# Substitutions in a minibinder against a Bifidobacterium leucine-rich repeat variant protein

The target was a leucine-rich repeat variant protein from Bifidobacterium adolescentis, possibly a single domain of it: MDWFTQVEALRRGGMPLADAVYSKERLVRAEAARHPDLTPRQERVLSRDPEPLVRALIAMRPGLDPDLADALSYDPDAHVLRAVAARLDLTDGQRARLARSEDAVVQSLIGRADAAAWLDGLPFAPEPAEGRKGLFR

The starting design was an 86-residue minibinder: DEEDLRELEREEQEELRRVVREIKEVLKDNDDDEDVDRQIRKLWARYIMRTTLRRYRAAMRVERRRARRRRRRRDRRDDRRRDRRR

Modelled complex:
């Protein structure tokens, strides 16, 4: 069964989710990462997936295990880091790690979060990259 | 393909410019710091959701085209094998 047929089967409930999580096809695993019924163990498996798209989709999940969000804040892939940076539940440690990223979108994302924290009386995370000024002009 | 990647990058840059404009409008209009933060984080979350899903859908299109090309190559090889065997 090809990957496209597997994705369609998963969407209509005709494929076991566990089979999709361990599929050899990266796009079947990506579809599993979007699935509402992932267990915490399946989320952990996919958070370590070799495909960055799969990890980014996991980082976008509401209610993701805080330990997984923390692990993903170390991710080498810019799109994964962007997904982490967009989370509403960032910790100070995660913000400090993201502040070291060279990715302009990540820097833009945490710049507003730092400014919002400043407006609420919280200190900025580590001194932000110069690109943050461009977002508030 | 490289063309698909360039188109994806253009779309992402366009979306980024749009979200930055929307954030600037929120900052102009609002004195409530909690409401400002909530609105801005929603705008960023929407941007990240849209661009990640675009990347996923683009990957699906590329993989469907690759599958069609592999089938055409296999069909040509099968035709050449049949011509030799007779």
């Amino acid at each position: 069964m090809d990957w496209f047929t597997q994705v369609e089967a998963l969407r209509r409930g005709g494929m076991p989710l566990a089979d999709a999580v361990y599929s050899k096809e990266r796009l079947v695993r990506a579809e599993a990462a979007r699935h509402p019924d992932l267990t915490p163990r399946q989320e952990r498996v996919l958070s370590r997936d070799p495909e960055p798209l799969v990890r980014a989709l996991i980082a976008m999940r509401p209610g993701l295990d805080p330990d997984l969000a923390d692990a993903l804040s170390y991710d080498p892939d810019a799109h994964v880091l962007r997904a982490v940076a967009a989370r509403l539940d960032l910790t100070d440690g995660q913000r400090a790690r993201l502040a070291r990223s060279e990715d302009a979108v990540v820097q833009s994302l945490i710049g507003r979060a730092d400014a919002a924290a400043w407006l609420d009386g919280l200190p900025f995370a580590p001194e932000p990259a110069e690109g943050r000024k461009g977002l508030f002009r | 393909d490289e063309e698909d990647l360039r188109e994806l990058e253009r779309e992402e840059q366009e979306e980024l410019r749009r979200v930055v404009r929307e954030i600037k409008e929120v900052l102009k209009d609002n004195d409530d710091d909690e409401d400002v933060d909530r609105q801005i984080r929603k705008l960023w979350a929407r941007y990240i959701m849209r661009t990640t899903l675009r990347r996923y859908r683009a990957a699906m299109r590329v993989e469907r085209r690759r599958a069609r090309r592999r089938r055409r190559r296999r069909d040509r090889r099968d035709d050449r094998r049949r011509d030799r065997r007779r």

The site spanned several target helices, from Trp3 and Phe4, past Leu27, Glu31 and Arg34, across Leu53, Leu57 and Met60, to Ala83, Ala86 and Leu109. The binder's second helix lay along this surface, while its first helix reached the target's Phe136. Nothing was measured at the bench: all structures were computed, and each outcome was judged from the predicted interface.

## Aspartate 33 to histidine and arginine 41 to leucine

Changing aspartate 33 to histidine and arginine 41 to leucine gave a variant that ranked worse than the starting design. In the binder's second helix, Asp33 had no lasting contact, while Arg41 hydrogen-bonded to the backbone of target Arg87 and lay against Leu88. A leucine side chain cannot make that bond, but the variant could not be placed reliably, so the cause stayed uncertain.

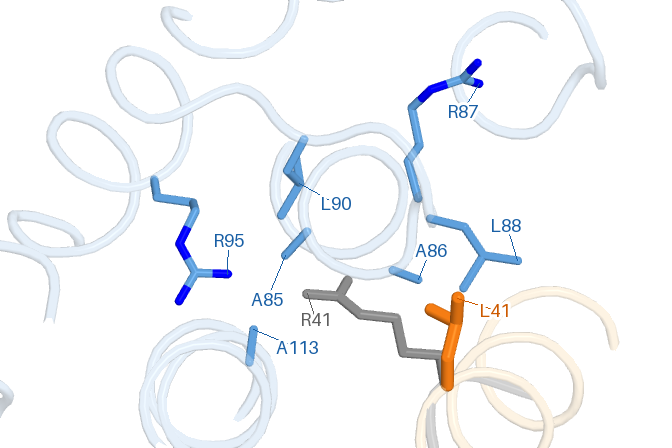
Arginine 41 to leucine near target Arg87, Leu88 and Arg95, with the old side chain gray, the new one orange and target residues blue. Throughout, dashed lines are the polar contacts of just the one model drawn; the text follows the consensus of the predictions, so the two can differ.

## Tyrosine 56 to methionine and glutamate 63 to tyrosine

With tyrosine 56 to methionine and glutamate 63 to tyrosine, the binder was predicted to bind more weakly. Tyr56 had covered target Leu27, Ala30, Glu31, Arg34 and Leu53, hydrogen-bonding to Glu31; in a shifted pose, methionine kept only Ala30 and Leu53. Farther along the second helix, Tyr63 traded glutamate's salt bridge with target Arg26 for a hydrogen bond. Either change could have been costly.

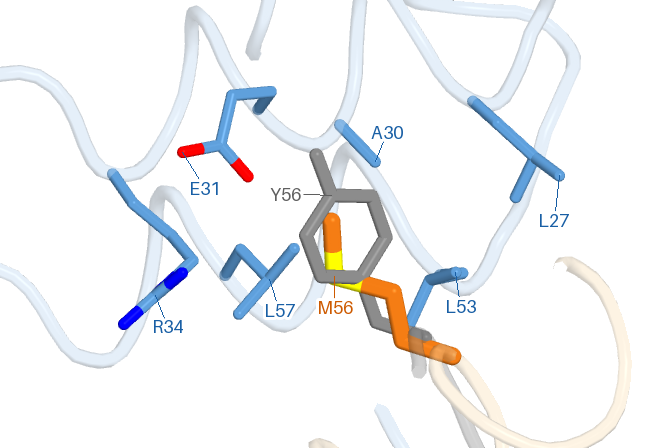
Tyrosine 56 to methionine beside target Leu27, Ala30, Glu31, Arg34 and Leu53.

## Aspartate 33 to phenylalanine and glutamate 63 to valine

Predicted binding was sharply reduced by aspartate 33 to phenylalanine with glutamate 63 to valine. Glu63 had rested on target Trp3 and Leu27 while pairing with Arg26, and valine has neither its reach nor its charge. No trustworthy pose emerged to distinguish this from an effect at position 33.

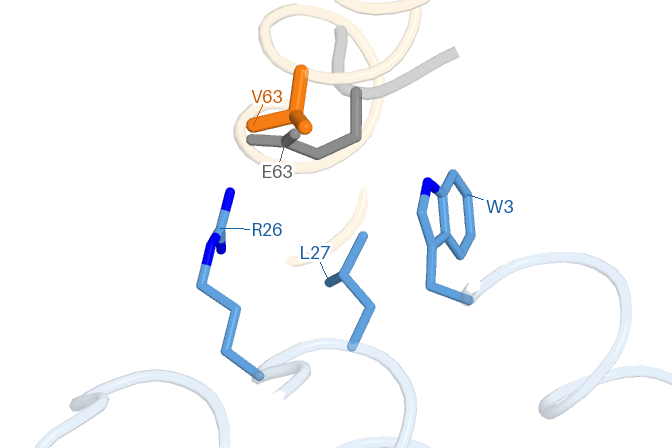
Glutamate 63 to valine near target Trp3, Arg26 and Leu27.

## Aspartate 37 to glutamate and arginine 55 to methionine

Aspartate 37 to glutamate with arginine 55 to methionine left predicted binding essentially unchanged. Position 37 only grazed the target with either acid. Met55 preserved the arginine's contact with target His79 and added Leu135, suggesting that a long side chain could serve without a charge. The pose moved and the first helix gained contacts, but the variant was not kept.

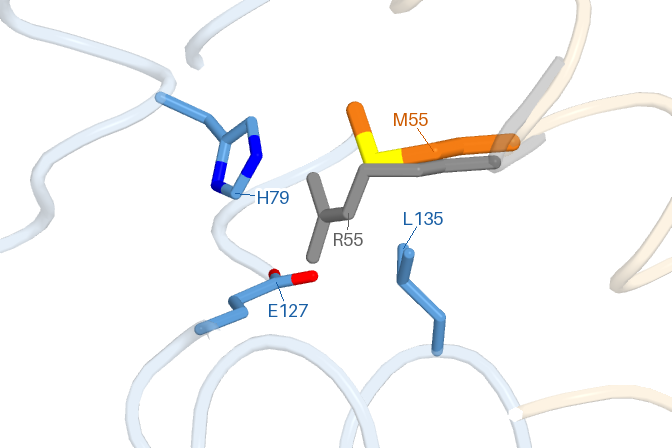
Arginine 55 to methionine with target His79, Glu127 and Leu135.

## Arginine 57 to glutamate

The variant carrying arginine 57 to glutamate ranked about level with the running best, still the starting design. Neither side chain engaged the target consistently, which probably explains why a charge reversal was tolerated. New contacts from the first helix, including a salt bridge from Lys24 to target Asp120, brought no clear benefit.

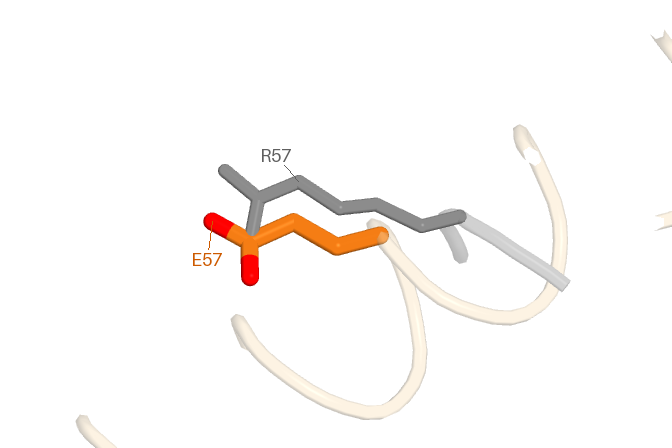
Arginine 57 to glutamate, with no target residue near enough to draw.

## Aspartate 33 to leucine and arginine 55 to histidine

Together, aspartate 33 to leucine and arginine 55 to histidine were predicted to impair binding. The shorter histidine might not reach target His79 as arginine and methionine had, though no dependable pose was available to check. Each replacement of the binder's Asp33 had now coincided with an uncertain pose, always alongside another substitution.

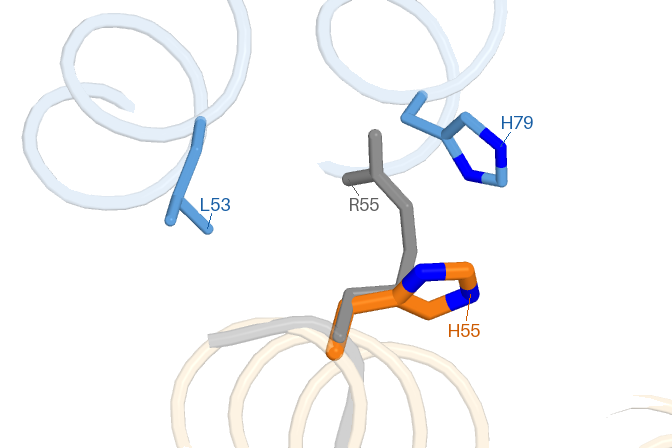
Arginine 55 to histidine near target Leu53 and His79.

## Isoleucine 23 to valine

Isoleucine 23 to valine made no appreciable difference to predicted binding. This first-helix position had no persistent target contact before or after, so losing a carbon apparently cost little. The pose shifted and moved the binder's Arg41 away from the like-charged target Arg95, without evident gain.

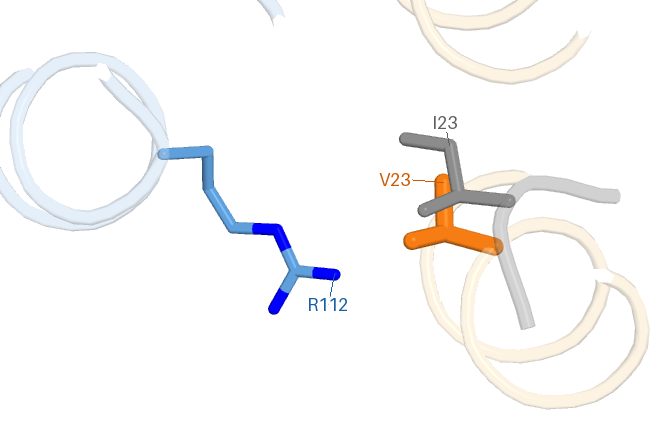
Isoleucine 23 to valine near target Arg112.

## Leucine 16 to glutamate and isoleucine 48 to glutamine

Leucine 16 to glutamate combined with isoleucine 48 to glutamine ranked worse. In the first helix, position 16 lost its marginal contact with target Val105. In the second, Ile48 had sat against target Arg82, Ala83 and Ala86, whereas glutamine met Leu109 in a shifted pose. Both substitutions put polar groups near nonpolar surface, a plausible penalty that could not be assigned to either alone.

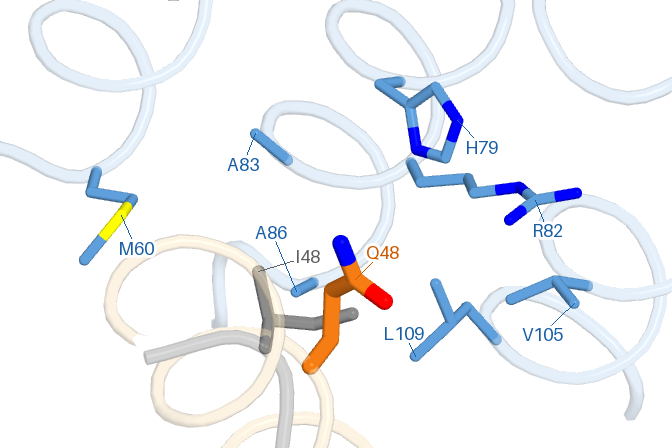
Isoleucine 48 to glutamine among target Arg82, Ala83, Ala86 and Leu109.

## Isoleucine 48 to tyrosine

On its own, isoleucine 48 to tyrosine was predicted to diminish binding greatly. No reliable pose remained. Isoleucine had fitted against the target helix bearing Arg82, Ala83 and Ala86, and a large ring with a polar tip probably could not be accommodated there.

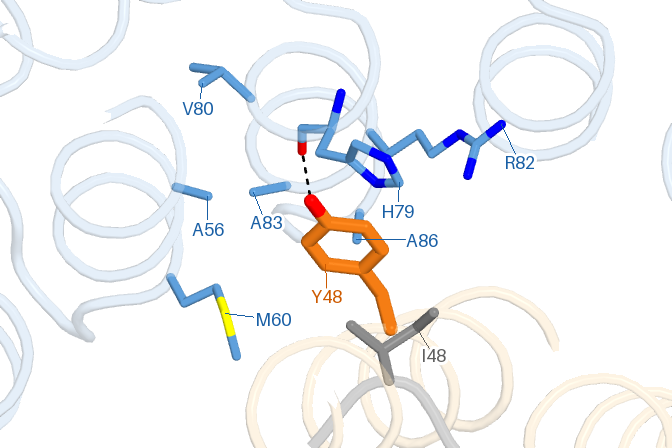
Isoleucine 48 to tyrosine beside target Arg82, Ala83 and Ala86.

## Arginine 41 to lysine

Predicted binding held about steady with arginine 41 to lysine. Despite a shift in pose, lysine kept the hydrogen bond to the backbone of target Arg87 and the contact with Leu88, adding a backbone bond to Ala85 and packing against Ala86. Either long, basic side chain seemed able to do this job, and arginine stayed.

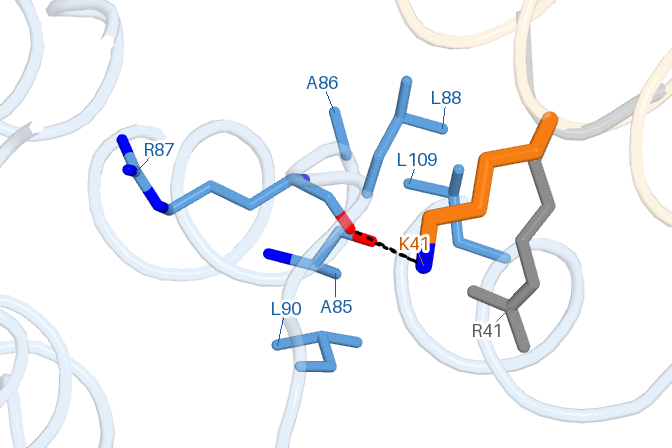
Arginine 41 to lysine by target Ala85, Ala86, Arg87 and Leu88.

## Leucine 27 to alanine and tyrosine 56 to isoleucine

A variant with leucine 27 to alanine and tyrosine 56 to isoleucine ranked much the same as the running best. The binder's position 27 lost target Phe136, and Ile56 touched only target Leu53 and Leu57. As the pose shifted, the binder's Trp44 gained target Leu119, perhaps in compensation. Tyrosine's hydrogen bond to target Glu31 thus appeared dispensable, at least in this combination.

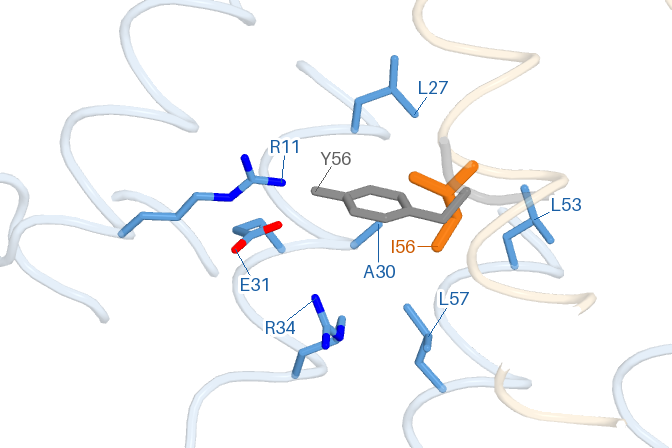
Tyrosine 56 to isoleucine near target Glu31, Arg34, Leu53 and Leu57.

## Aspartate 37 to glutamate and glutamate 63 to tyrosine

Pairing aspartate 37 to glutamate with glutamate 63 to tyrosine was predicted to weaken binding severely. The complex could not be modelled with confidence. Glu37 had been tolerated in another pairing, while every variant lacking Glu63 had ranked worse. Suspicion therefore fell on losing the acid beside target Trp3, Arg26 and Leu27, although that was never tested alone.

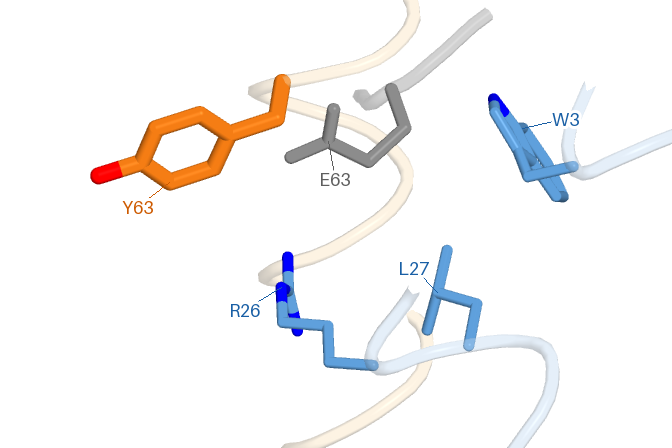
Glutamate 63 to tyrosine beside target Trp3, Arg26 and Leu27.

## Glutamate 12 to lysine and leucine 16 to methionine

Glutamate 12 to lysine with leucine 16 to methionine reduced predicted binding. The pose shifted, and Met16 lay against target Phe124 where leucine had only brushed Val105. Position 12 stayed at the edge of target His79 with either charge. These first-helix contacts offered no clear explanation.

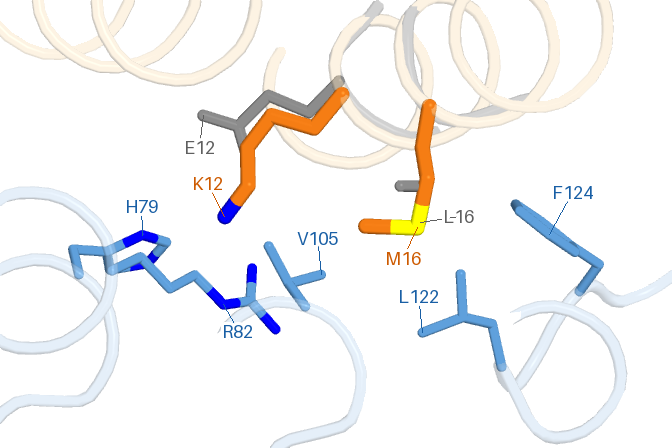
Leucine 16 to methionine and glutamate 12 to lysine, with target His79, Arg82, Val105 and Phe124.

## Glutamate 12 to glutamine and arginine 64 to lysine

Glutamate 12 to glutamine and arginine 64 to lysine produced no real change in rank. Gln12 lost the faint contact with target His79, while Lys64 lay against target Trp3 and Phe4 just as arginine had. Both basic residues have long aliphatic stems, which likely suited those aromatic rings.

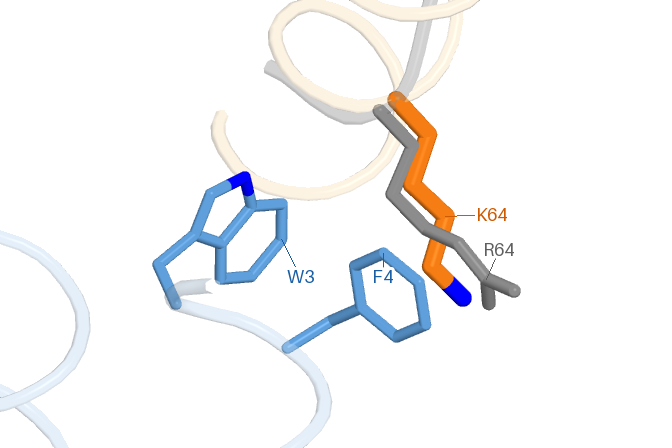
Arginine 64 to lysine against target Trp3 and Phe4.

## Leucine 16 to methionine

Leucine 16 to methionine alone was predicted to improve binding, and it became the running best. The longer, flexible side chain settled onto target Val105, which leucine had scarcely reached. In the adjusted pose, the binder's Arg41 hydrogen-bonded to the backbone of target Ala85 and its Trp44 to Ser108, although its Ile48 lost Ala86. This pointed to Lys12 as the liability in the earlier pairing, possibly because of basic target residues such as Arg82.

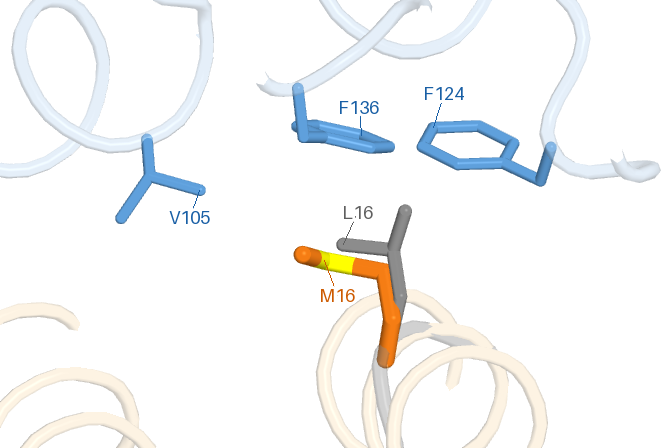
Leucine 16 to methionine with target Val105, Phe124 and Phe136.

## Tyrosine 56 to histidine and methionine 60 to isoleucine

Added to Met16, tyrosine 56 to histidine and methionine 60 to isoleucine were predicted to boost binding, and both were carried forward. His56 kept target Ala30, Glu31, Arg34 and Leu53, and hydrogen-bonded to Arg34 instead of Glu31. Ile60 met both target Trp3 and Phe4, where methionine in the running best had met only Trp3. A compact polar ring and a branched hydrophobe plausibly suited these patches, but their contributions were not separated. The gain came despite the binder's Glu63 losing its salt bridge to target Arg26, so that bridge was apparently not essential.

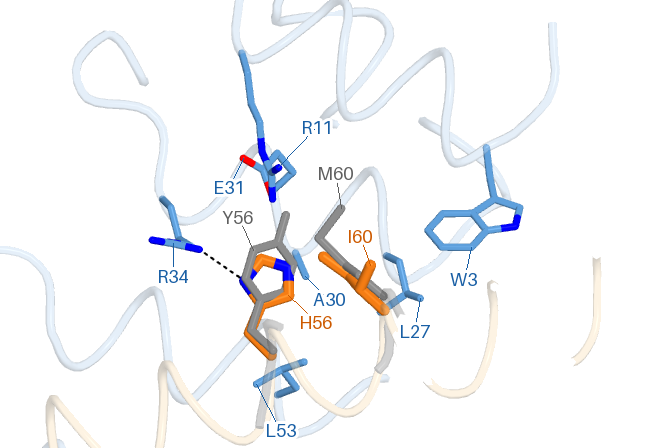
Tyrosine 56 to histidine and methionine 60 to isoleucine, with target Trp3, Ala30, Glu31, Arg34 and Leu53.

## Aspartate 37 to phenylalanine

With aspartate 37 to phenylalanine, predicted binding was about unchanged, and the substitution was dropped. The ring reached target Gly111, whereas aspartate had no regular partner. A peripheral contact with a glycine probably buried too little surface to matter.

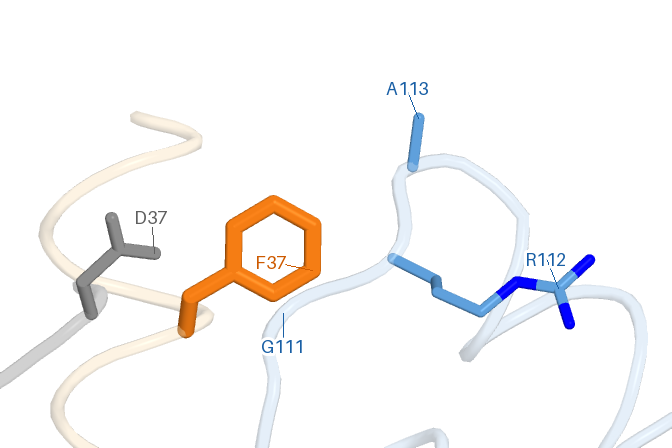
Aspartate 37 to phenylalanine near target Gly111, Arg112 and Ala113.

## Leucine 53 to valine and isoleucine 60 to leucine

Leucine 53 to valine with isoleucine 60 to leucine ranked far below the running best. The binder's Leu53 had bridged target Arg34 and Met60, and its Ile60 had covered Trp3 and Phe4. Shortening one and moving the branch of the other may have spoiled a close fit, but without a credible pose neither could be singled out.

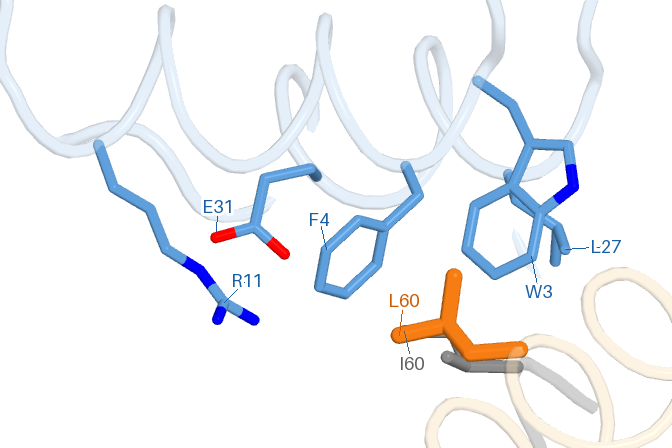
Isoleucine 60 to leucine near target Trp3, Phe4 and Leu27.

## Leucine 5 to isoleucine and isoleucine 48 to valine

The variant with leucine 5 to isoleucine and isoleucine 48 to valine was predicted to bind more tightly and became the running best. Ile5, near the start of the first helix, met target Arg132 and Phe136, where leucine had no stable contact. Val48 kept target Arg82 and exchanged Ala83 and Val105 for Ala86, consistent with a preference for compact nonpolar residues there. The binder's Leu8 also reached target Phe136, and its Glu12 formed a salt bridge with Arg132, albeit near the acidic Glu127. Neither substitution was tested alone.

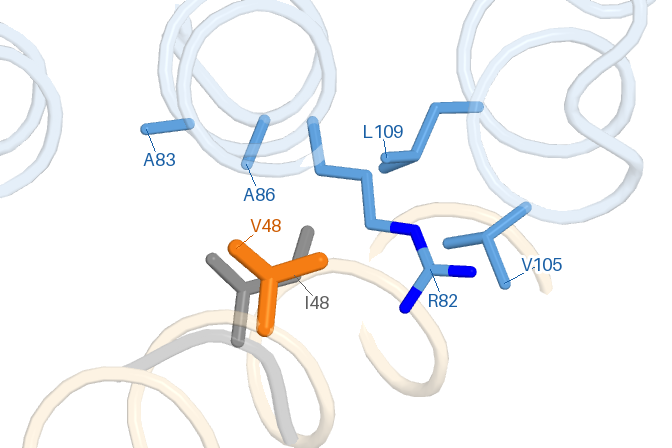
Isoleucine 48 to valine among target Arg82, Ala83, Ala86 and Val105.

## The resulting design

The best design overall carried Ile5, Met16, Val48, His56 and Ile60. It ranked far better than the start, with a confidently predicted interface, and had this sequence: DEEDIRELEREEQEEMRRVVREIKEVLKDNDDDEDVDRQIRKLWARYVMRTTLRRHRAAIRVERRRARRRRRRRDRRDDRRRDRRR

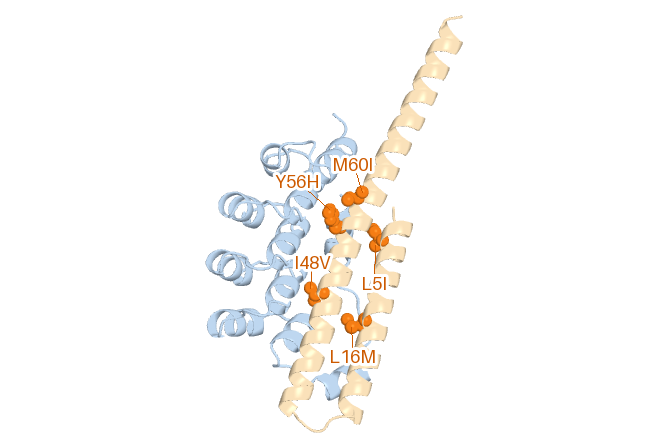
The final complex, with the target pale blue, the binder pale orange and side chains that differ from the start as orange spheres.

## What the target wants from a binder

The predictions favored a closely fitted second helix. The binder's Trp44 lay against target Val105, Ser108, Leu109 and Trp118, and position 48 suited a compact branched hydrophobe beside Arg82 and Ala86. The binder's Met49, Thr52 and Leu53 covered the patch around target Met60. The preferred pairing farther along was histidine at 56, hydrogen-bonded to target Arg34, with isoleucine at 60 against Trp3 and Phe4. Long side chains served at 55 and 64, and either arginine or lysine at 41.

On the first helix, the predictions favored methionine at 16, which ended up against target Leu122 and Phe124. Nonpolar residues at 5 and 8 met target Phe136, and an acid at 12 paired with Arg132.

The clearest thing to avoid was a bulky ring at 48. Paired substitutions also argued, less firmly, against lysine at 12, polar residues at 16 and 48, combining Val53 with Leu60, and replacing Asp33 or Glu63. The substitutions tried at 23 and 57, and phenylalanine at 37, offered no predicted gain.